# Tuning a helical minibinder against YbeY

A leucine on a surface loop marks one end of this site on endoribonuclease YbeY from a Chloroflexota bacterium. From there the site runs across a sheet to a helix bearing aromatic side chains, and a 64-residue minibinder covers it with its second and third helices. All structures and outcomes here are computed, not measured by experiment.

Target sequence: MEINIVIAPKFARRISHKELRAAATRVLAAETPDVINSLSIVIVGDRAMKNYNRRFHQVNAPTDVLSFASPLHDEYLGDVIISYDTAKENARRAGWRVRDELELLITHGILHLLGYDDATPGAREAMWRRQAEILEQVSANSWS

Starting binder sequence: LADIDEILEAGNRDELVRISKAHHRALAQNTTLSDDEILELVARIPESTRKAYERIQEEERRRQ

Here is the predicted structure of the unmutated complex.
Amino acid sequence: MEINIVIAPKFARRISHKELRAAATRVLAAETPDVINSLSIVIVGDRAMKNYNRRFHQVNAPTDVLSFASPLHDEYLGDVIISYDTAKENARRAGWRVRDELELLITHGILHLLGYDDATPGAREAMWRRQAEILEQVSANSWS
Amino acid sequence: LADIDEILEAGNRDELVRISKAHHRALAQNTTLSDDEILELVARIPESTRKAYERIQEEERRRQ
């Protein structure tokens, strides 16, 4: 299992590589305990996300997480891209720490790479339920 | 990192996997790229990998 952490230099001192890798490892252990997976977690700002979304999507607004699946999915799942600026604002609104929000976004992004989607209400509900289950497991382990 | 063309030139699946993973690792070790440059490379690596994968699969089909 190889989890690459890419943090844009302007955020490098605000985020622990180890914490991001641990969050991704927990999701992979819950979803694919018998499969060796590799992926990247990429942290950038709202400006870069907004510019990227405008080029390749129809919405000119920051997106908090993007997932790019790899064509080599059995050797490399893909990339999860997160806006640190959006994660910080989301955490402030939710009343929890930025690291809690980053773990939520990492969980969401990895589930997308693993084939979950939210295109239909049923698929969305299944994805959100699994996301919540994983996050409850992480929270219980943190207190243990 | 600047040599995305190395991915396109992979000769077989094992080499493609090795080279693609090496580029992801190099991106992770980077300290000088801007957000926009990072996202550009993140998008290009899987695109180039798909092109090389399809070429390798076609070449293997021709051998059979």
């Amino acid at each position: 299992m190889e989890i690459n952490i890419v943090i844009a230099p302007k955020f490098a001192r605000r985020i622990s590589h180890k914490e991001l890798r641990a969050a991704a490892t927990r999701v992979l252990a819950a979803e694919t305990p018998d499969v060796i997976n590799s992926l990247s977690i990429v942290i950038v700002g709202d400006r870069a996300m907004k510019n990227y979304n405008r080029r390749f999507h129809q919405v000119n607004a920051p997106t908090d997480v993007l997932s790019f699946a790899s064509p080599l999915h059995d050797e490399y799942l893909g990339d999860v891209i997160i806006s640190y600026d959006t994660a910080k604002e989301n955490a402030r609104r939710a009343g929890w720490r930025v690291r809690d929000e980053l773990e939520l976004l990492i969980t969401h992004g990895i589930l997308h790479l693993l084939g979950y989607d939210d295109a239909t209400p049923g698929a969305r509900e299944a994805m959100w339920r699994r996301q919540a289950e994983i996050l409850e497991q992480v929270s219980a382990n943190s207190w243990s | 990192l600047a040599d995305i063309d190395e991915i396109l030139e992979a000769g077989n699946r094992d080499e493609l996997v090795r080279i693609s993973k090496a580029h992801h690792r190099a991106l992770a070790q980077n300290t000088t790229l801007s957000d926009d440059e990072i996202l550009e490379l993140v998008a290009r690596i899987p695109e180039s990998t798909r092109k090389a994968y399809e070429r390798i699969q076609e070449e293997e089909r021709r051998r059979q």

Every mutation is in the binder, and each mutant is built on the running best and compared with it.

## R13->N

In helix 2, R13 forms a salt bridge with target E75. Is the R13->N mutant a weaker or stronger partner?

Much weaker, the prediction says, and no reliable bound arrangement emerges. Asparagine is short and neutral, so it probably cannot replace arginine's reach toward this acidic loop.

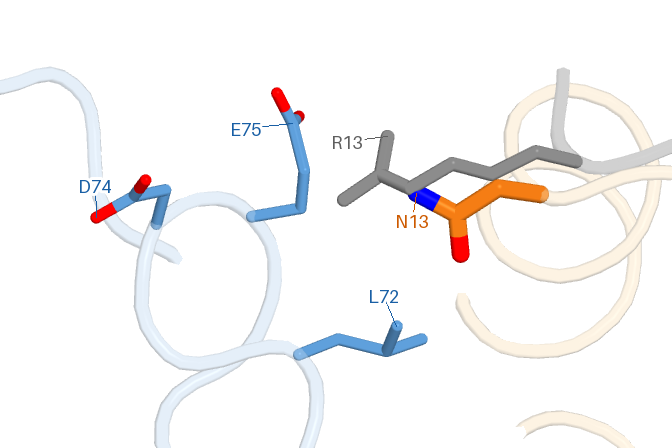
R13->N is shown near target L72, D74 and E75, with the old side chain gray, the new one orange and target residues blue. Each close-up shows one of several predicted models, with close polar atoms joined by dashes; a bond that most other predictions lack is treated as absent in the text.

## L16->W/K21->R

Also in helix 2, L16 rests on target L72, the loop leucine, while binder K21 holds target E75 through a salt bridge and a backbone hydrogen bond. How would L16->W/K21->R fare?

Likely far worse, with no dependable placement on the target. Tryptophan may crowd the loop, but the two effects cannot be separated.

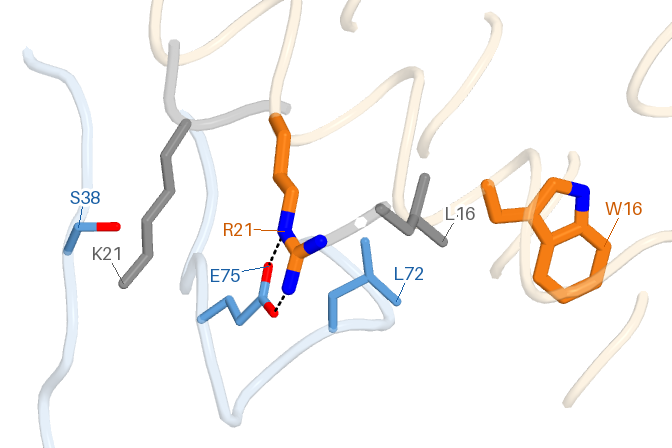
L16->W/K21->R is shown with target S38, L72 and E75.

## D36->R

D36, in helix 3, only grazes target A48 and N51. What verdict describes the predicted effect of D36->R on binding?

None. The arginine merely brushes target A48, suggesting a position too peripheral for charge to matter. The starting design remains the running best.

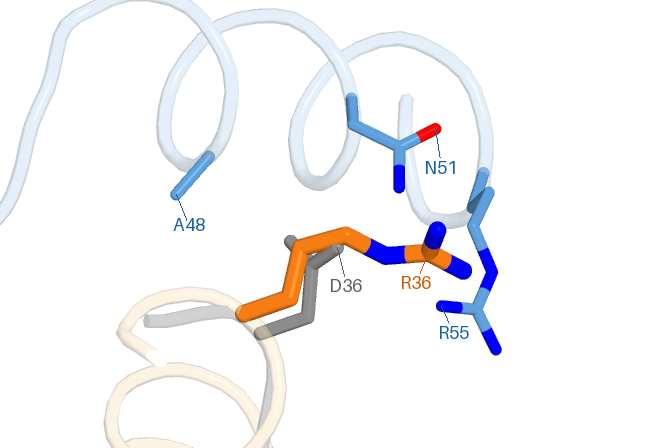
D36->R is shown with target A48, N51 and R55.

## H24->F

H24, in helix 2, lies against target Y76 and hydrogen-bonds to it. Is it true that H24->F binds about as well as the running best?

No, it is predicted to bind worse. Phenylalanine touches target S40, Y76 and D79 but loses the hydrogen bond. A large nonpolar ring may sit poorly among these polar groups.

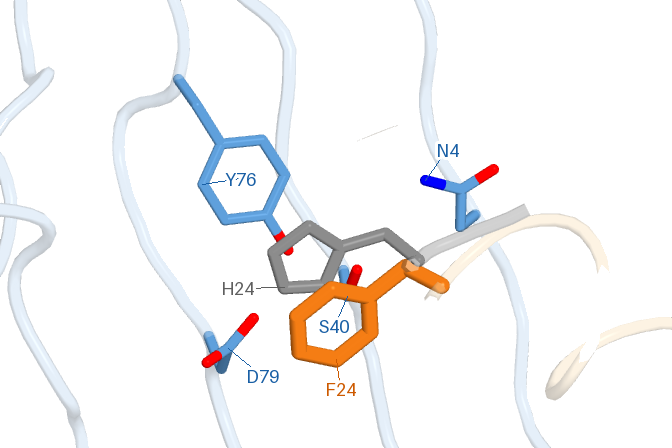
H24->F is shown with target N4, S40, Y76 and D79.

## A28->R

A28, in helix 2, sits against N4 on a target strand. Does A28->R make a weaker or stronger partner?

Weaker, as modelled. Arginine keeps that contact and adds a salt bridge with target E2, but binder L27 loses target V6. The added bulk may disturb neighbouring packing.

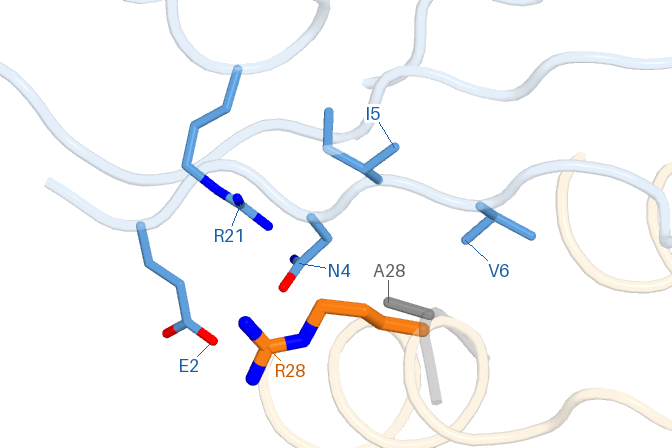
A28->R is shown with target E2, N4 and V6.

## R25->N/L33->S

R25, in helix 2, pairs with target E2, while L33, in a binder loop, hardly reaches target P9. How would a binder carrying R25->N/L33->S fare?

Far worse, by prediction, and it finds no convincing position. The lost charge pair is a plausible cause, though the serine could also unsettle the binder's loop.

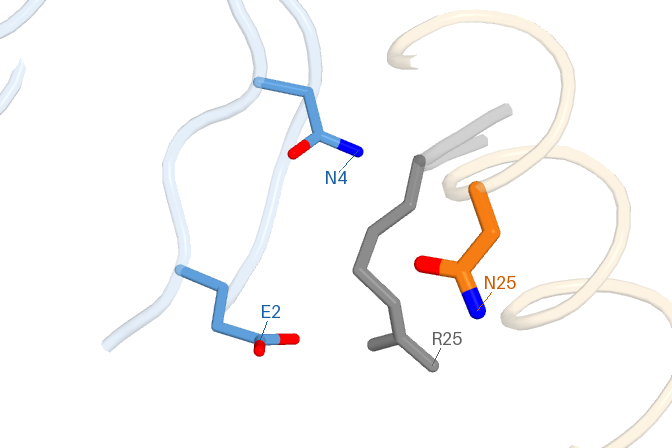
R25->N is shown with target E2 and N4.

## A28->L

Binder A28 meets target N4 with just a methyl group. What is the expected consequence of A28->L?

Decline. Leucine still touches target N4, but binder L27 again loses target V6. Charged and nonpolar replacements share this loss, which points to size as the problem.

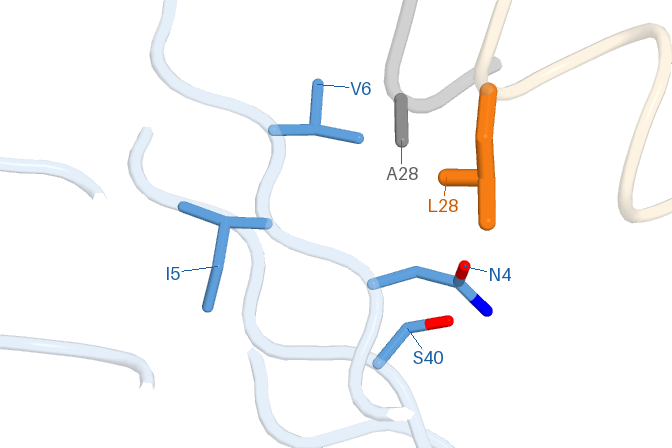
A28->L is shown with target N4, V6 and S40.

## R25->H/I38->E

Binder R25 bridges to target E2, and I38, in helix 3, covers target V6 and A8. True or false: does R25->H/I38->E leave binding about unchanged?

False; computed binding is far worse, with no trustworthy complex. Histidine is mostly neutral, and glutamate brings charge to a nonpolar patch, so either could be responsible.

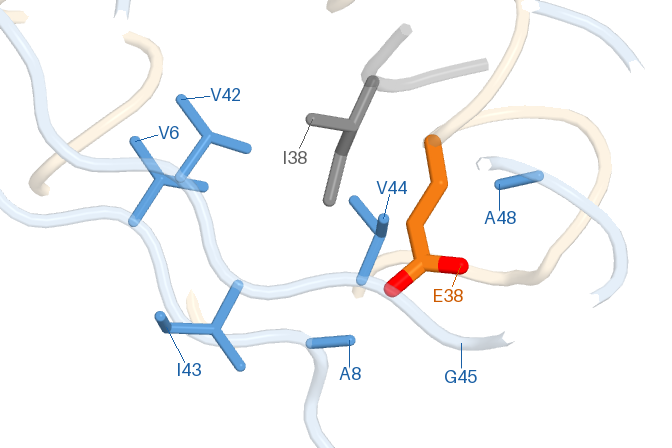
I38->E is shown with target V6, A8, V42 and V44.

## H24->A

Binder H24 offers target Y76 both a ring and a hydrogen bond. Is H24->A a weaker or stronger partner?

Stronger, according to the prediction, and it becomes the running best. Alanine touches target N4 and Y76, and binder K21 gains target S38 while losing its backbone hydrogen bond to target E75. Since phenylalanine fares worse than histidine, a small residue probably lets the helix settle more comfortably than either ring.

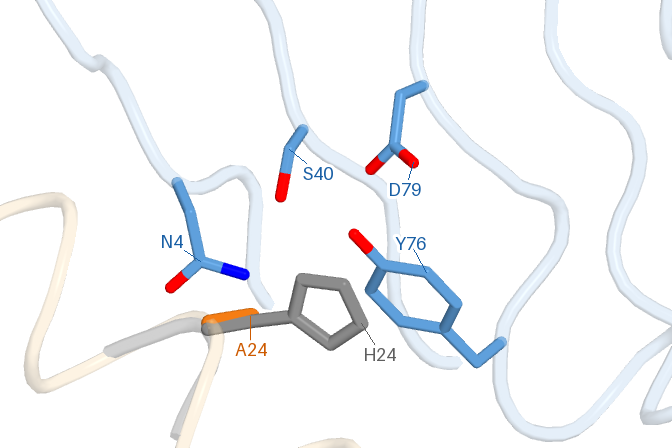
H24->A is shown with target N4, S40, Y76 and D79.

## V17->M

V17, in helix 2, nestles against target L72 and E75. How would V17->M compare with the running best?

It is expected to bind far worse. Methionine keeps both contacts and adds target Y76, so the contacts do not explain the drop. Compact valine may simply fit with less strain.

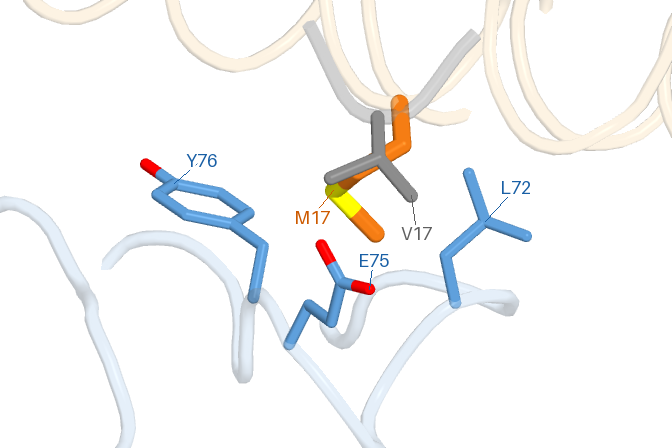
V17->M is shown with target L72, E75 and Y76.

## L16->M

Binder L16 makes a leucine-to-leucine contact with target L72. Which word sums up the predicted effect of L16->M?

Decline, and a steep one, leaving no credible bound structure. Methionine is also nonpolar, so leucine's branched shape seems to matter.

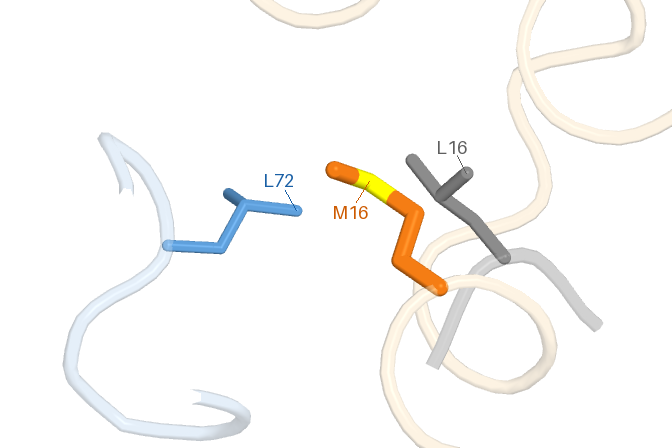
L16->M is shown with target L72.

## T49->W

T49, in helix 3, leans on target P71 and L72. Is it true that T49->W and the running best bind about equally?

True, as computed, and the mutation is not kept. Tryptophan spreads over target A69, S70, P71, Y76 and G78 but leaves L72. Contacts elsewhere also come and go, so gains and losses may cancel.

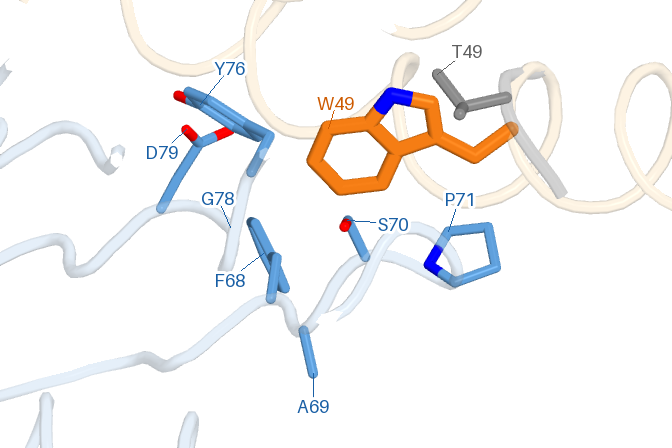
T49->W is shown with target A69, S70, P71, Y76 and G78.

## D35->E/E40->D

In helix 3, D35 lies against target A8, V44 and A48, pairs with K10 and R47, and hydrogen-bonds to the G45 backbone. Binder E40 pairs with target R55. Does D35->E/E40->D weaken or strengthen binding?

It is predicted to weaken it greatly, and the binder's placement becomes uncertain. Both charges are preserved, which suggests that side-chain length matters at one or both positions.

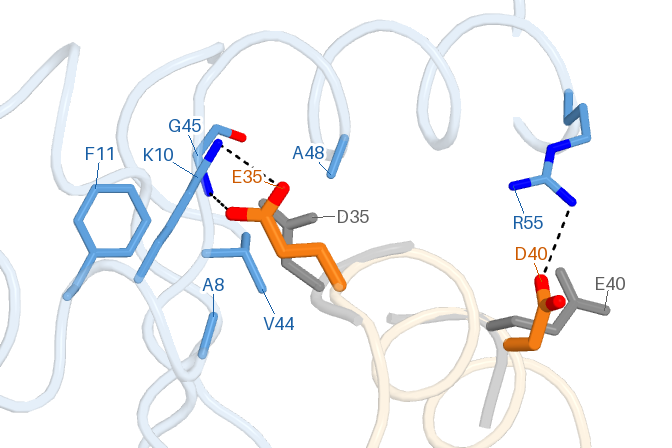
D35->E/E40->D is shown with target K10, G45, A48 and R55.

## L33->H/L39->F

Binder L33 skims target P9, while L39, in helix 3, tucks among target A48, M49, Y52 and I81. How would L33->H/L39->F fare?

Likely far worse, with no reliable model of the complex. Phenylalanine may overfill the pocket, although the loop mutation could contribute too.

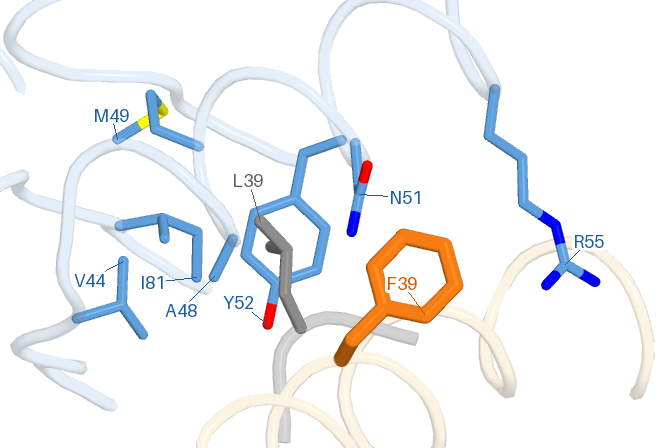
L39->F is shown with target A48, M49, Y52 and I81.

## P46->R

P46, within helix 3, touches target F68. What verdict captures the modelled effect of P46->R?

Improvement, and a large one, so it joins H24->A in the running best. Arginine keeps target F68, hydrogen-bonds to Y52 and forms a salt bridge with D79. Its long stem and charged tip probably suit this aromatic and acidic patch, and removing proline may also relax the helix.

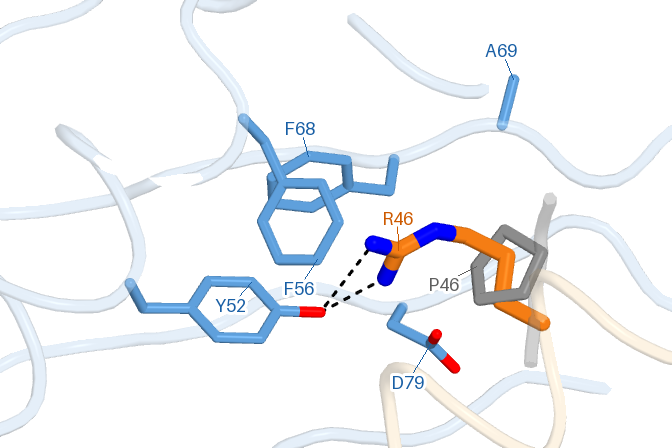
P46->R is shown with target Y52, F56, F68 and D79.

## S20->V/L41->N

S20, in helix 2, scarcely meets target L72, and L41, in helix 3, has no lasting target contact. Would it be true to call S20->V/L41->N the equal of the running best?

No, it is predicted to bind better, and both mutations carry forward. Valine presses against target L72 and Y76, while the asparagine still makes no steady contact. Added nonpolar packing is a plausible reason, but neither mutation is tested alone.

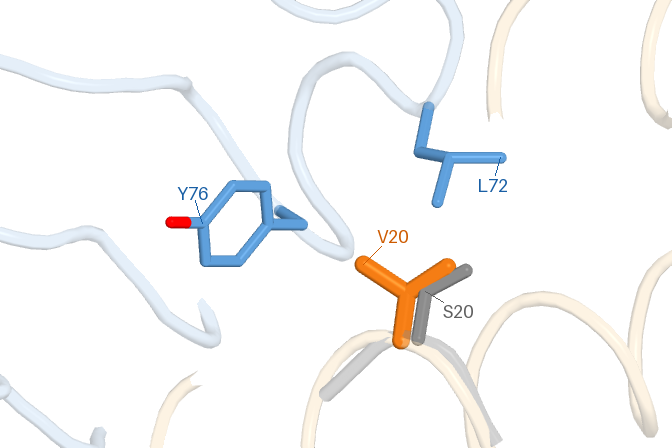
S20->V is shown with target L72 and Y76.

## I38->L/L39->I

Binder I38 covers target V6 and A8, and binder L39 sits among target V44, A48, Y52 and I81. Is I38->L/L39->I a weaker or stronger partner?

Weaker in the prediction, so it is set aside. Both positions keep their partners, but nearby contacts slip, including binder L27 on target V6. Altered branching may shift how the helices sit.

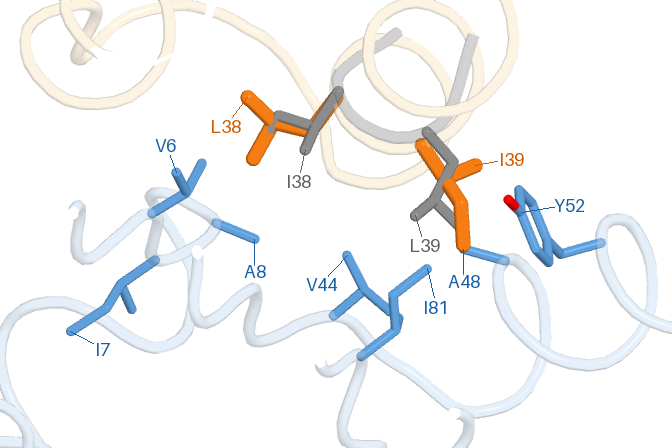
I38->L/L39->I is shown with target V6, A8, V44, A48, Y52 and I81.

## What this target wants

The overall best design carries S20->V/H24->A/L41->N/P46->R. It is predicted to bind far better than the start, with a confidently modelled interface.

Final binder sequence: LADIDEILEAGNRDELVRIVKAHARALAQNTTLSDDEILENVARIRESTRKAYERIQEEERRRQ

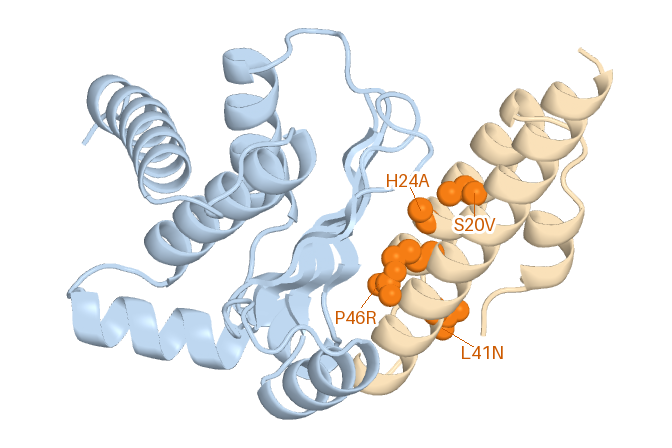
The final complex is shown with the target pale blue, the binder pale orange and side chains that differ from the start as orange spheres.

Along binder helix 2, the predictions favor branched nonpolar residues around target L72: leucine at 16, valine at 17 and probably valine at 20. They favor alanine at binder positions 24 and 28, close to the target's sheet. Binder R13 and R25 seem worth keeping, though R25 is only ever changed alongside another residue. In the final model they reach the target's L72 backbone and E2, respectively.

Along helix 3, the predictions favor keeping binder I38 and L39 on the nonpolar patch, with D35 and E40 facing target K10 and R55. Arginine at binder position 46 gives the clearest gain. It ends up against target Y52, F56 and F68 without its salt bridge to D79, so charge pairing is probably not the whole explanation.

The predictions argue against bulk at binder positions 24 and 28, methionine at 16 or 17, and assuming that similar side chains are interchangeable. On this surface, fit appears to matter more than extra contact.